The starting design was a 64-residue minibinder set against a DUF1971 domain-containing protein from Rhodobacterales.

Target sequence: MTDMLPKNAVHYATSRFTHETLPDKLRKDHSTKAGVWGLLVVQSGELLLRREDKEDFVITAGEVAVFAPQEVHSIEAMDNVEFEVQFHRQEAPDAA

Starting binder: MSEREREERERRERIAPRVYAHLSPRNRRILRRYRRKFGLSLAEGVELLISLLAIEEFYGIDLD

Co-folded model of the target and the binder:
């Protein structure tokens, strides 16, 4: 609940997967590039999100999880899951 | 419900417009391969390929 996107994060891309289409490399430890935040949104079914130094989080439909730039995580997809990863970049503060 | 929340909800609920594209023969073959592997419609295949591209760009990993 305390993990939130920064207010200056801007959505750039969404990847959609099912249990069958989720790339194997995302099932192993991986992390986003510097400055890249992810929002993990479950459309149906369940995911298990593992993050370094945090308790495992089971995400169901209507719930979301946030991963921070370079935060190591892995995803375990349950049968019949449909979900999205929504990628955001932090922008520089407005000049005004 | 605020006006901003209503507008955001309506945006999400809008039907996405159709996209028409001319694909090179090579890219048609790639799309067909993925569609057959996963039993996908044309639209689903395009969405999957774009999803994979975003993974490579934002995670910096090579998916093969």
């Amino acid at each position: 609940m305390t993990d939130m996107l920064p207010k200056n994060a801007v959505h750039y891309a969404t990847s959609r997967f099912t249990h069958e289409t989720l790339p194997d490399k995302l099932r192993k430890d991986h992390s986003t590039k510097a400055g890249v935040w992810g929002l993990l949104v479950v459309q149906s079914g369940e995911l298990l999100l593992r993050r370094e130094d945090k308790e495992d989080f089971v995400i169901t439909a209507g719930e979301v999880a946030v991963f921070a730039p370079q935060e190591v995580h892995s995803i375990e997809a349950m049968d019949n899951v449909e979900f999205e990863v929504q990628f955001h970049r932090q922008e520089a503060p407005d000049a005004a | 419900m605020s006006e901003r929340e209503r507008e955001e909800r309506e945006r999400r609920e809008r039907i996405a417009p159709r996209v028409y594209a001319h694909l090179s023969p090579r890219n048609r073959r790639i799309l067909r391969r993925y569609r057959r592997k996963f039993g996908l419609s044309l639209a689903e295949g395009v969405e999957l390929l774009i999803s994979l591209l975003a993974i490579e760009e934002f995670y910096g990993i090579d998916l093969d």

All structures and binding outcomes here are computed predictions, not measurements.

The binder leaned on the target mainly through helix 3. Its Leu48, Leu52 and Ile55 gathered around target Phe17, Ser51 hydrogen-bonded to the target strand at Ser15 and Arg16, and Glu47 formed a salt bridge with that arginine. Farther along, binder Ala54, Phe58 and Tyr59 met target Phe87. The binder's tail loop lay beside target Pro23 and Lys25, while Phe38 reached from helix 2 to target Glu20 and Thr21.

Each variant was compared with its parent, the best design up to that point. Residues belong to the binder unless marked as the target's.

## Variant 1: positions 54, 58 and 59

Relative to the parent, swapping Ala54 to Val, Phe58 to Gln and Tyr59 to Thr strengthened the predicted association. Val54 stayed against target Phe87. Gln58 covered less surface than the ring had, but its amide hydrogen-bonded to target Tyr12. Thr59 touched only target Thr32, giving up tyrosine's broad contacts and its hydrogen bond to target His73. The new polar bond may have offset these losses, though no swap was isolated. All three were carried forward.

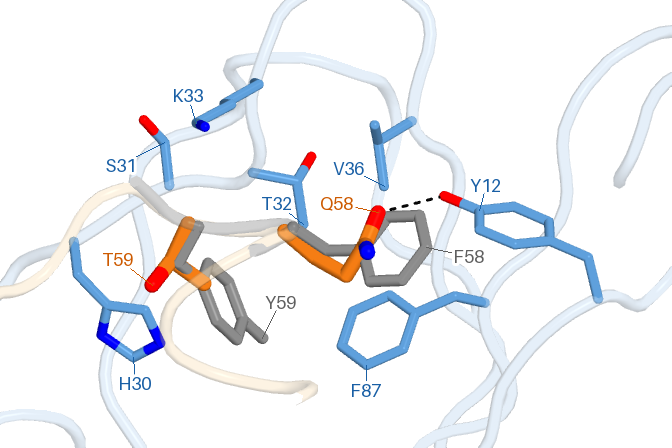
Phe58 to Gln and Tyr59 to Thr near target Tyr12, Thr32 and Phe87, with old side chains gray, new ones orange and target residues blue. These views use one predicted model apiece and draw its polar contacts as dashes; a bond that most other predictions lack is treated as absent in the text.

## Variant 2: positions 51 and 55

In predicted binding, the variant with Ser51 to Thr and Ile55 to Lys was severely impaired. It had no reliable placement on the target. Ile55 had sat among target Phe17, Leu26 and Phe87, oily surroundings where a charge would probably be costly, and threonine's extra methyl may have crowded the target strand.

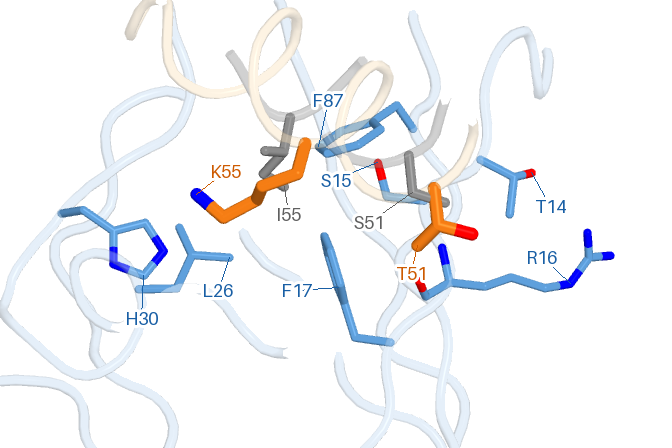
Ser51 to Thr and Ile55 to Lys, overlaid on the parent's pose near target Ser15, Phe17 and Leu26.

## Variant 3: positions 48 and 64

With Leu48 to Asp and Asp64 to Leu, the modelled complex weakened greatly, and no convincing arrangement emerged. Asp64 had only grazed target Lys25, whereas Leu48 had rested against target Phe17 and Thr21. Putting a carboxylate beside that aromatic ring seemed the likelier cause.

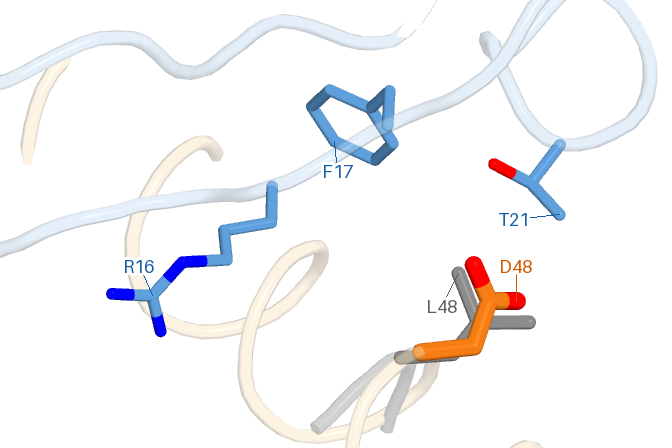
Leu48 to Asp, overlaid on the parent's pose near target Phe17 and Thr21.

## Variant 4: positions 54 and 59

Compared with the parent, Val54 to Pro and Thr59 to Ile sharply weakened the predicted association. The old residues had touched target Phe87 and Thr32, respectively, but the variant's position was uncertain. Proline lacks the backbone hydrogen that a helix needs, so it may have distorted helix 3.

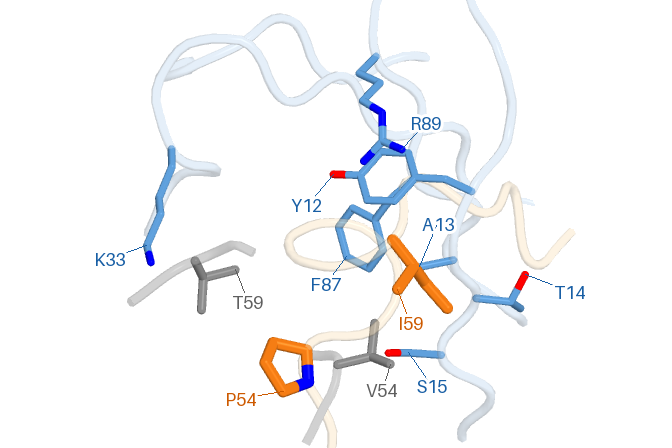
Val54 to Pro and Thr59 to Ile, overlaid on the parent's pose near target Lys33 and Phe87.

## Variant 5: positions 47, 48 and 64

Expected binding was much poorer with Glu47 to Lys, Leu48 to Ile and Asp64 to Arg. Lys47 lost the salt bridge to target Arg16 and may have been repelled by it. Ile48 kept target Thr21 but lost Phe17, suggesting that branching mattered even between isomers. Arg64 found no lasting partner.

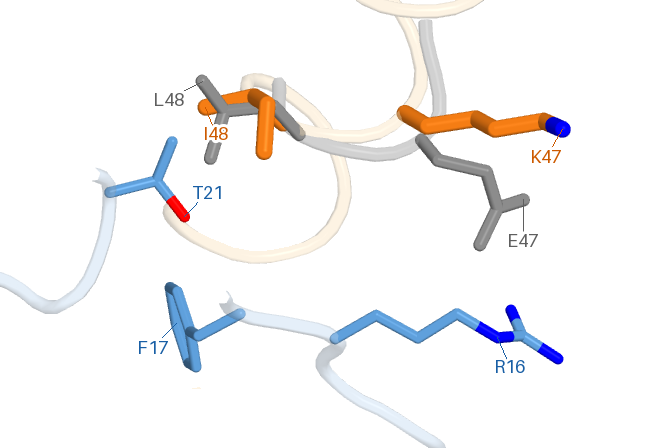
Glu47 to Lys and Leu48 to Ile beside target Arg16, Phe17 and Thr21.

## Variant 6: positions 55 and 58

Owing to Ile55 to Trp and Gln58 to Asp, the predicted complex became far weaker, with no dependable pose. Tryptophan may have been too bulky for the space by target Phe17 and Leu26, and aspartate too short to keep glutamine's hydrogen bond to target Tyr12.

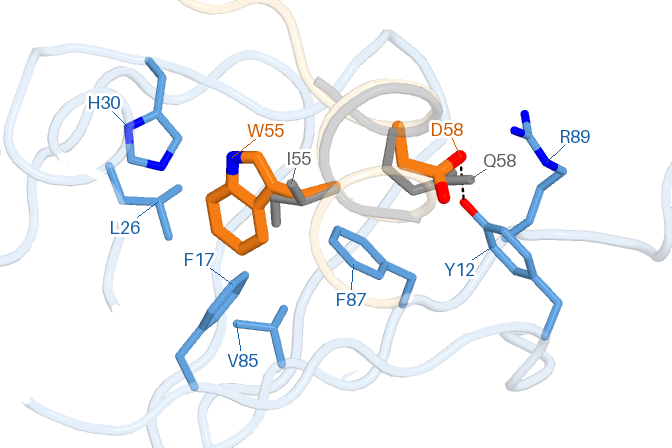
Ile55 to Trp and Gln58 to Asp with target Tyr12, Phe17, Leu26 and Phe87.

## Variant 7: positions 48 and 52

Against the parent, Leu48 to Val and Leu52 to Ala greatly weakened the computed association. Val48 reached only target Thr21, while Ala52 lost target Pro23 and merely brushed Phe17. Both replacements were nonpolar, but apparently too short to cover the target ring as the leucines had.

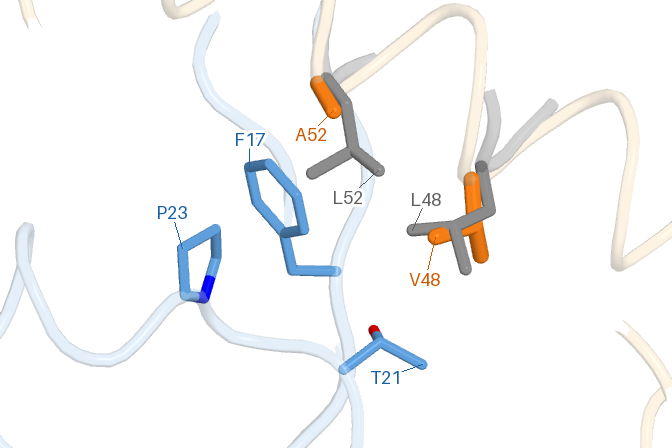
Leu48 to Val and Leu52 to Ala beside target Phe17, Thr21 and Pro23.

## Variant 8: positions 17 and 55

Binding-wise, the variant with Pro17 to Ala and Ile55 to Tyr was predicted to be improved. Tyr55 kept isoleucine's contacts, extended to target Val85 and hydrogen-bonded to target His30. A ring with a polar tip plausibly suited this hydrophobic pocket edged by histidine. Binder position 17, in helix 1, had no steady target contact before or after, though an effect on the fold remained possible. Both swaps entered the parent.

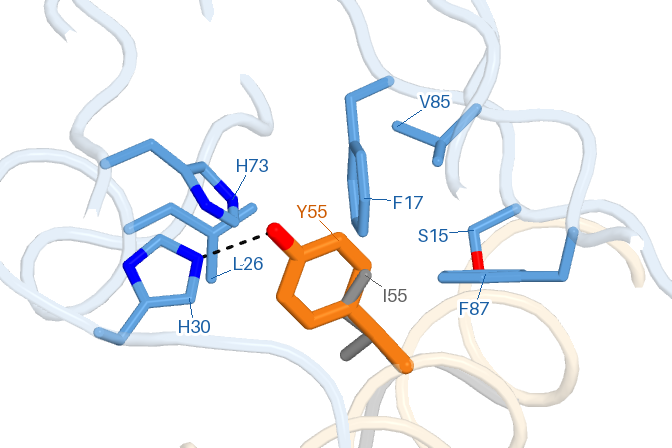
Ile55 to Tyr among target Phe17, Leu26, His30, Val85 and Phe87.

## Variant 9: positions 51 and 52

After Ser51 to Arg and Leu52 to Pro, the modelled complex was far weaker and could not be placed reliably. Both old residues had adjoined target Phe17. Arginine probably needed more room than serine's site offered, and proline could have kinked the helix.

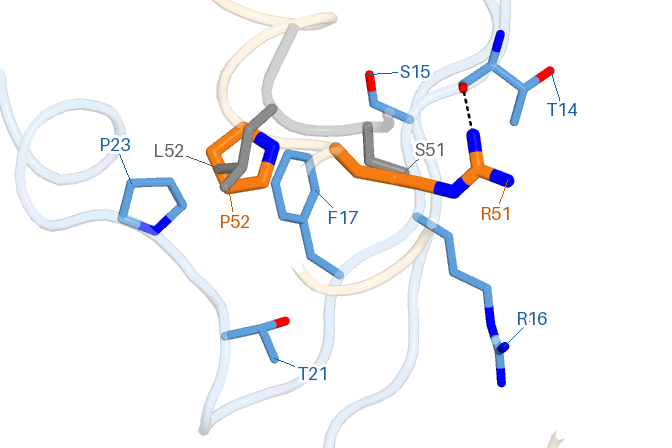
Ser51 to Arg and Leu52 to Pro, overlaid on the parent's pose near target Ser15, Arg16 and Phe17.

## Variant 10: positions 47 and 62

Relative to the parent, Glu47 to Asp and Asp62 to Tyr weakened the predicted association. The shorter Asp47 scarcely reached target Arg16. In the tail, Tyr62 kept the backbone hydrogen bond to target Lys25, but its ring added no contact. Ile61 gained target Lys25 and Thr59 lost target Ser31, small shifts that left the cause unclear.

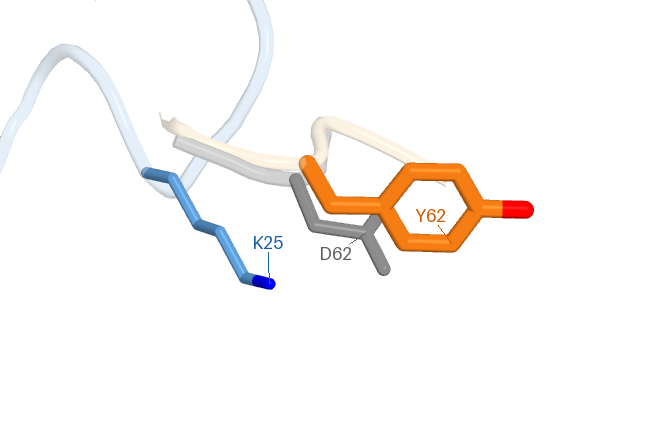
Asp62 to Tyr beside target Lys25.

## Variant 11: positions 47, 54 and 59

Predicted binding was about unchanged with Glu47 to Gln, Val54 to Leu and Thr59 to Tyr. Tyr59 regained broad contacts and its hydrogen bond to target His73. However, Gln47 left target Arg16, Leu54 traded target Phe87 for Ala13, and Tyr55 lost target Val85. Gains and losses may have cancelled, and the parent was retained.

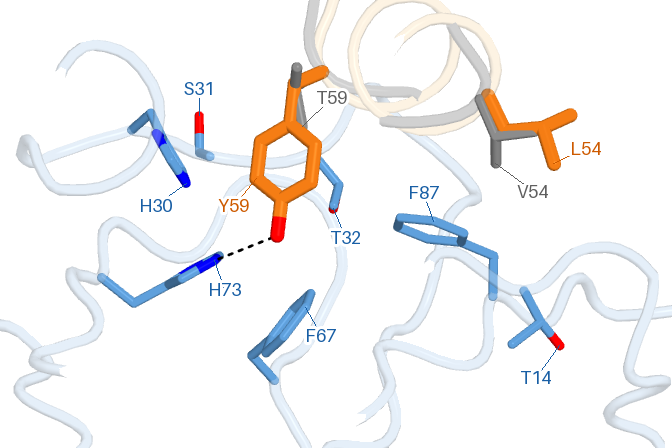
Val54 to Leu and Thr59 to Tyr near target Thr32, His73 and Phe87.

## Variant 12: positions 51, 58 and 59

With Ser51 to Asn, Gln58 to Phe and Thr59 to Tyr, the computed complex weakened greatly. Asn51 kept serine's contacts, and the restored rings reached farther, to target Val36 and His73 among others. Yet the hydrogen bond to target Tyr12 disappeared, and Leu52 slipped off target Phe17. The contacts did not readily explain so large a drop.

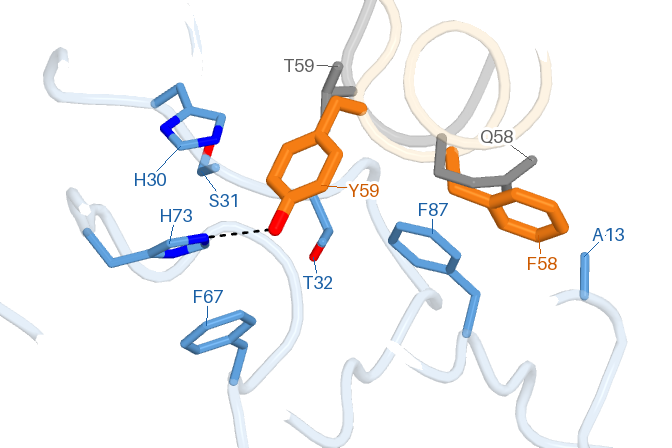
Gln58 to Phe and Thr59 to Tyr near target Ala13, His73 and Phe87.

## Variant 13: positions 47 and 63

Compared with the parent, Glu47 to Gln and Leu63 to Phe strengthened the predicted association. Phe63 kept target Pro23 and Leu26 and added Lys25, its broad ring perhaps covering that stretch better. In helix 2, Tyr34 met target Pro23 and Lys37 formed a salt bridge with target Asp24. Leu52 shifted from target Phe17 to Pro23. Gln47 had no steady partner, suggesting that its contact with target Arg16 was dispensable. Both swaps were carried forward.

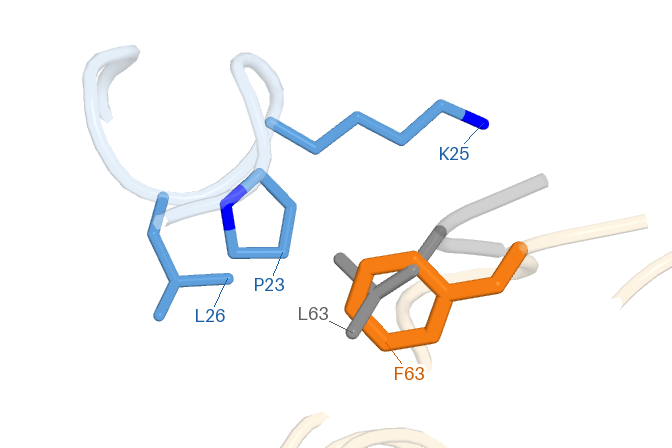
Leu63 to Phe against target Pro23, Lys25 and Leu26.

## Variant 14: positions 34 and 51

In modelled binding, the variant with Tyr34 to Glu and Ser51 to Ala was impaired. Glu34 lost the ring's contact with target Pro23. Ala51 still nestled against target Ser15 and Phe17, but without a hydroxyl it lost the hydrogen bond to the backbone of target Arg16. Either loss could have been responsible.

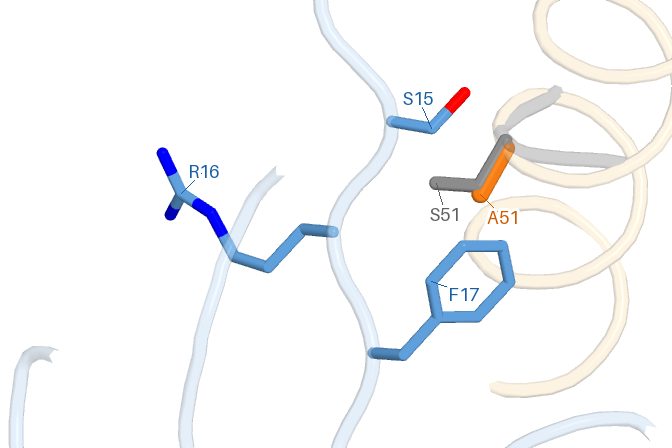
Ser51 to Ala beside target Ser15, Arg16 and Phe17.

## Variant 15: positions 38, 48 and 62

Owing to Phe38 to Val, Leu48 to Ala and Asp62 to Gln, the predicted complex became much weaker. Val38 lost target Thr21, Ala48 lost target Phe17, and Lys37's salt bridge broke. Gln62 preserved the backbone bond to target Lys25, so the shrunken hydrophobic side chains were the likelier explanation.

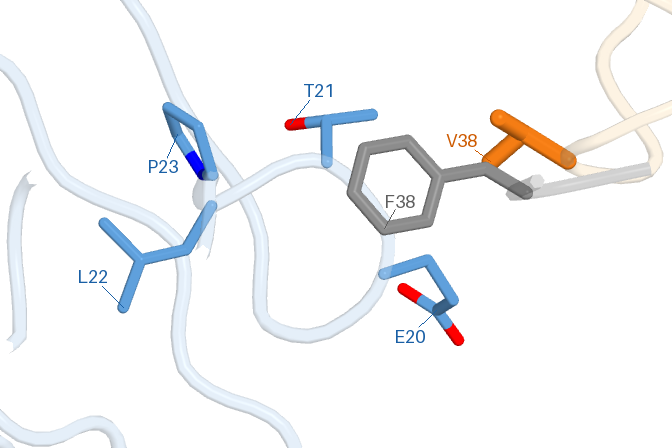
Phe38 to Val beside target Glu20 and Thr21.

## Variant 16: positions 55, 61 and 62

Against the parent, Tyr55 to Gln, Ile61 to Val and Asp62 to Ser severely weakened the computed association. The binder moved to another site, with Gln55 against target Met4 and Leu5, Val61 against that same leucine, and Ser62 unengaged. Removing the ring from its pocket may have cost the binder an anchor.

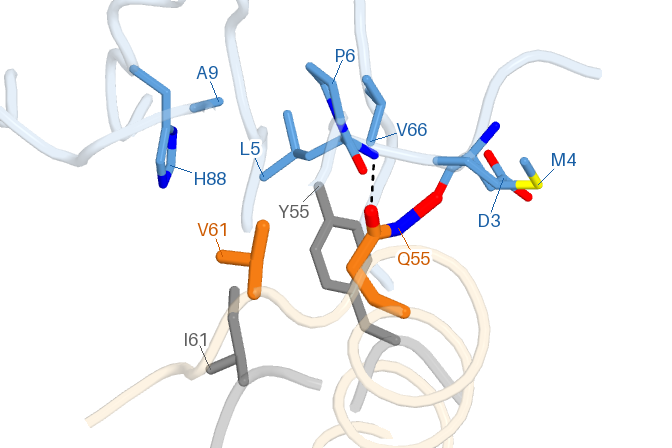
Tyr55 to Gln and Ile61 to Val near target Met4 and Leu5, with the parent overlaid on the new pose.

## Variant 17: positions 54, 58 and 61

Expected binding was poorer with Val54 to His, Gln58 to Glu and Ile61 to Leu. Glu58 kept the bond to target Tyr12 and added a salt bridge to target Arg89, while Leu61 retained target Lys25 and His30. But His54 left target Phe87 for Ala13, and Tyr34 and Lys37 lost their partners, apparently outweighing the new charge pair.

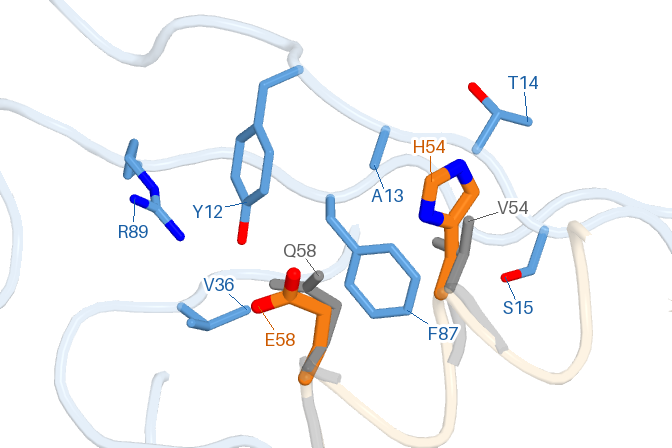
Val54 to His and Gln58 to Glu near target Tyr12, Ala13, Phe87 and Arg89.

## Variant 18: positions 22 and 55

After His22 to Arg and Tyr55 to Ala, the modelled complex weakened. Binder position 22, in helix 1, made no lasting target contact in either form. Ala55 kept only the backbone bond to target Ser15, and Tyr34, Lys37 and Thr59 also lost contacts. The emptied pocket was the probable cause.

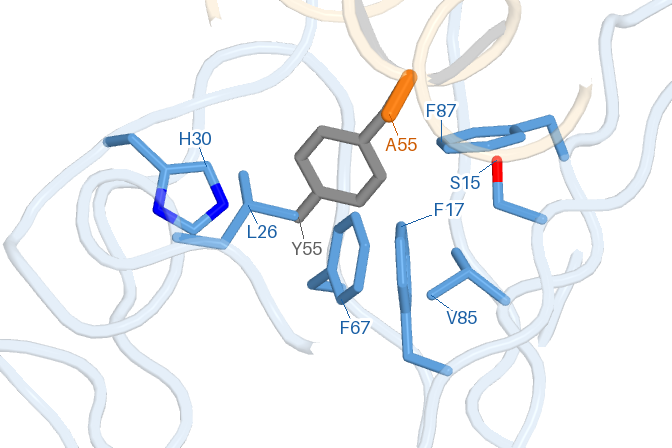
Tyr55 to Ala among target Phe17, Leu26, His30 and Phe87.

## Variant 19: positions 51, 52 and 54

Relative to the parent, Ser51 to His, Leu52 to Ile and Val54 to Lys weakened the predicted association. His51 preserved serine's hydrogen bonds, and Ile52 stayed on target Pro23. Lys54 gave up target Phe87 and only skimmed Thr14 and Ser15 on the target strand. That lost nonpolar contact may have mattered, as may histidine's bulk.

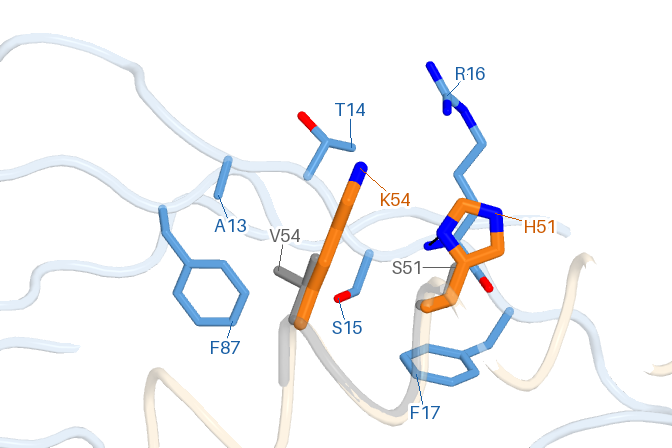
Ser51 to His and Val54 to Lys near target Thr14, Ser15, Arg16 and Phe87.

## What this target wants

The best design was variant 13, predicted to bind far better than the start. It carried Pro17 to Ala, Glu47 to Gln, Ala54 to Val, Ile55 to Tyr, Phe58 to Gln, Tyr59 to Thr and Leu63 to Phe.

Final binder: MSEREREERERRERIAARVYAHLSPRNRRILRRYRRKFGLSLAEGVQLLISLLVYEEQTGIDFD

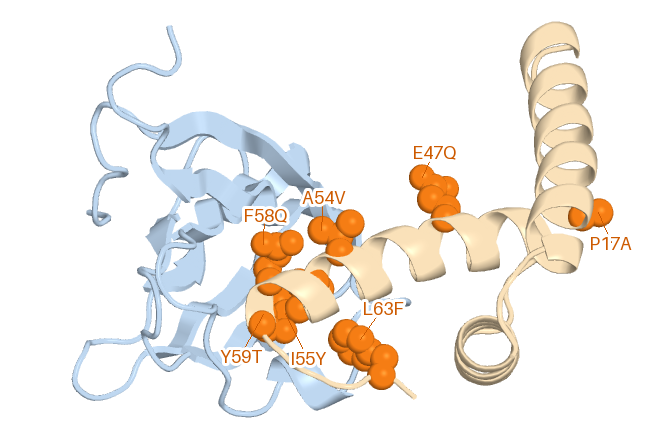
The whole final complex, with the target pale blue, the binder pale orange and side chains that differ from the start as orange spheres.

Because swaps always came in groups, preferences at single positions remain inferences. The predictions favored a helix 3 built around Tyr55, its ring among target Phe17, Leu26, Val85 and Phe87 and its hydroxyl available to target His30. They also favored leucine at 48, where no replacement was seen to reach target Phe17, and a small, hydrogen-bonding serine at 51. Nonpolar Leu52 and Val54 met target Pro23 and Phe87, while polar Gln58 and compact Thr59 sufficed beside target Tyr12 and Thr32.

Around that core, the favored design set aromatic residues at 34, 38 and 63 along the target stretch from Glu20 to Leu26, and paired Lys37 with target Asp24. Backbone hydrogen bonds tied positions 57 and 58 to target Lys33, and position 62 to target Lys25.

The predictions disfavored variants with proline in helix 3, shorter side chains at 38, 48 or 52, charges at 48, 54 or 55, or any tested replacement for Ser51. Extra ring contacts or an added salt bridge did not ensure stronger predicted binding, so the safer course is to keep target Phe17 and Phe87 covered by side chains of fitting shape and to preserve the hydrogen bonds around them.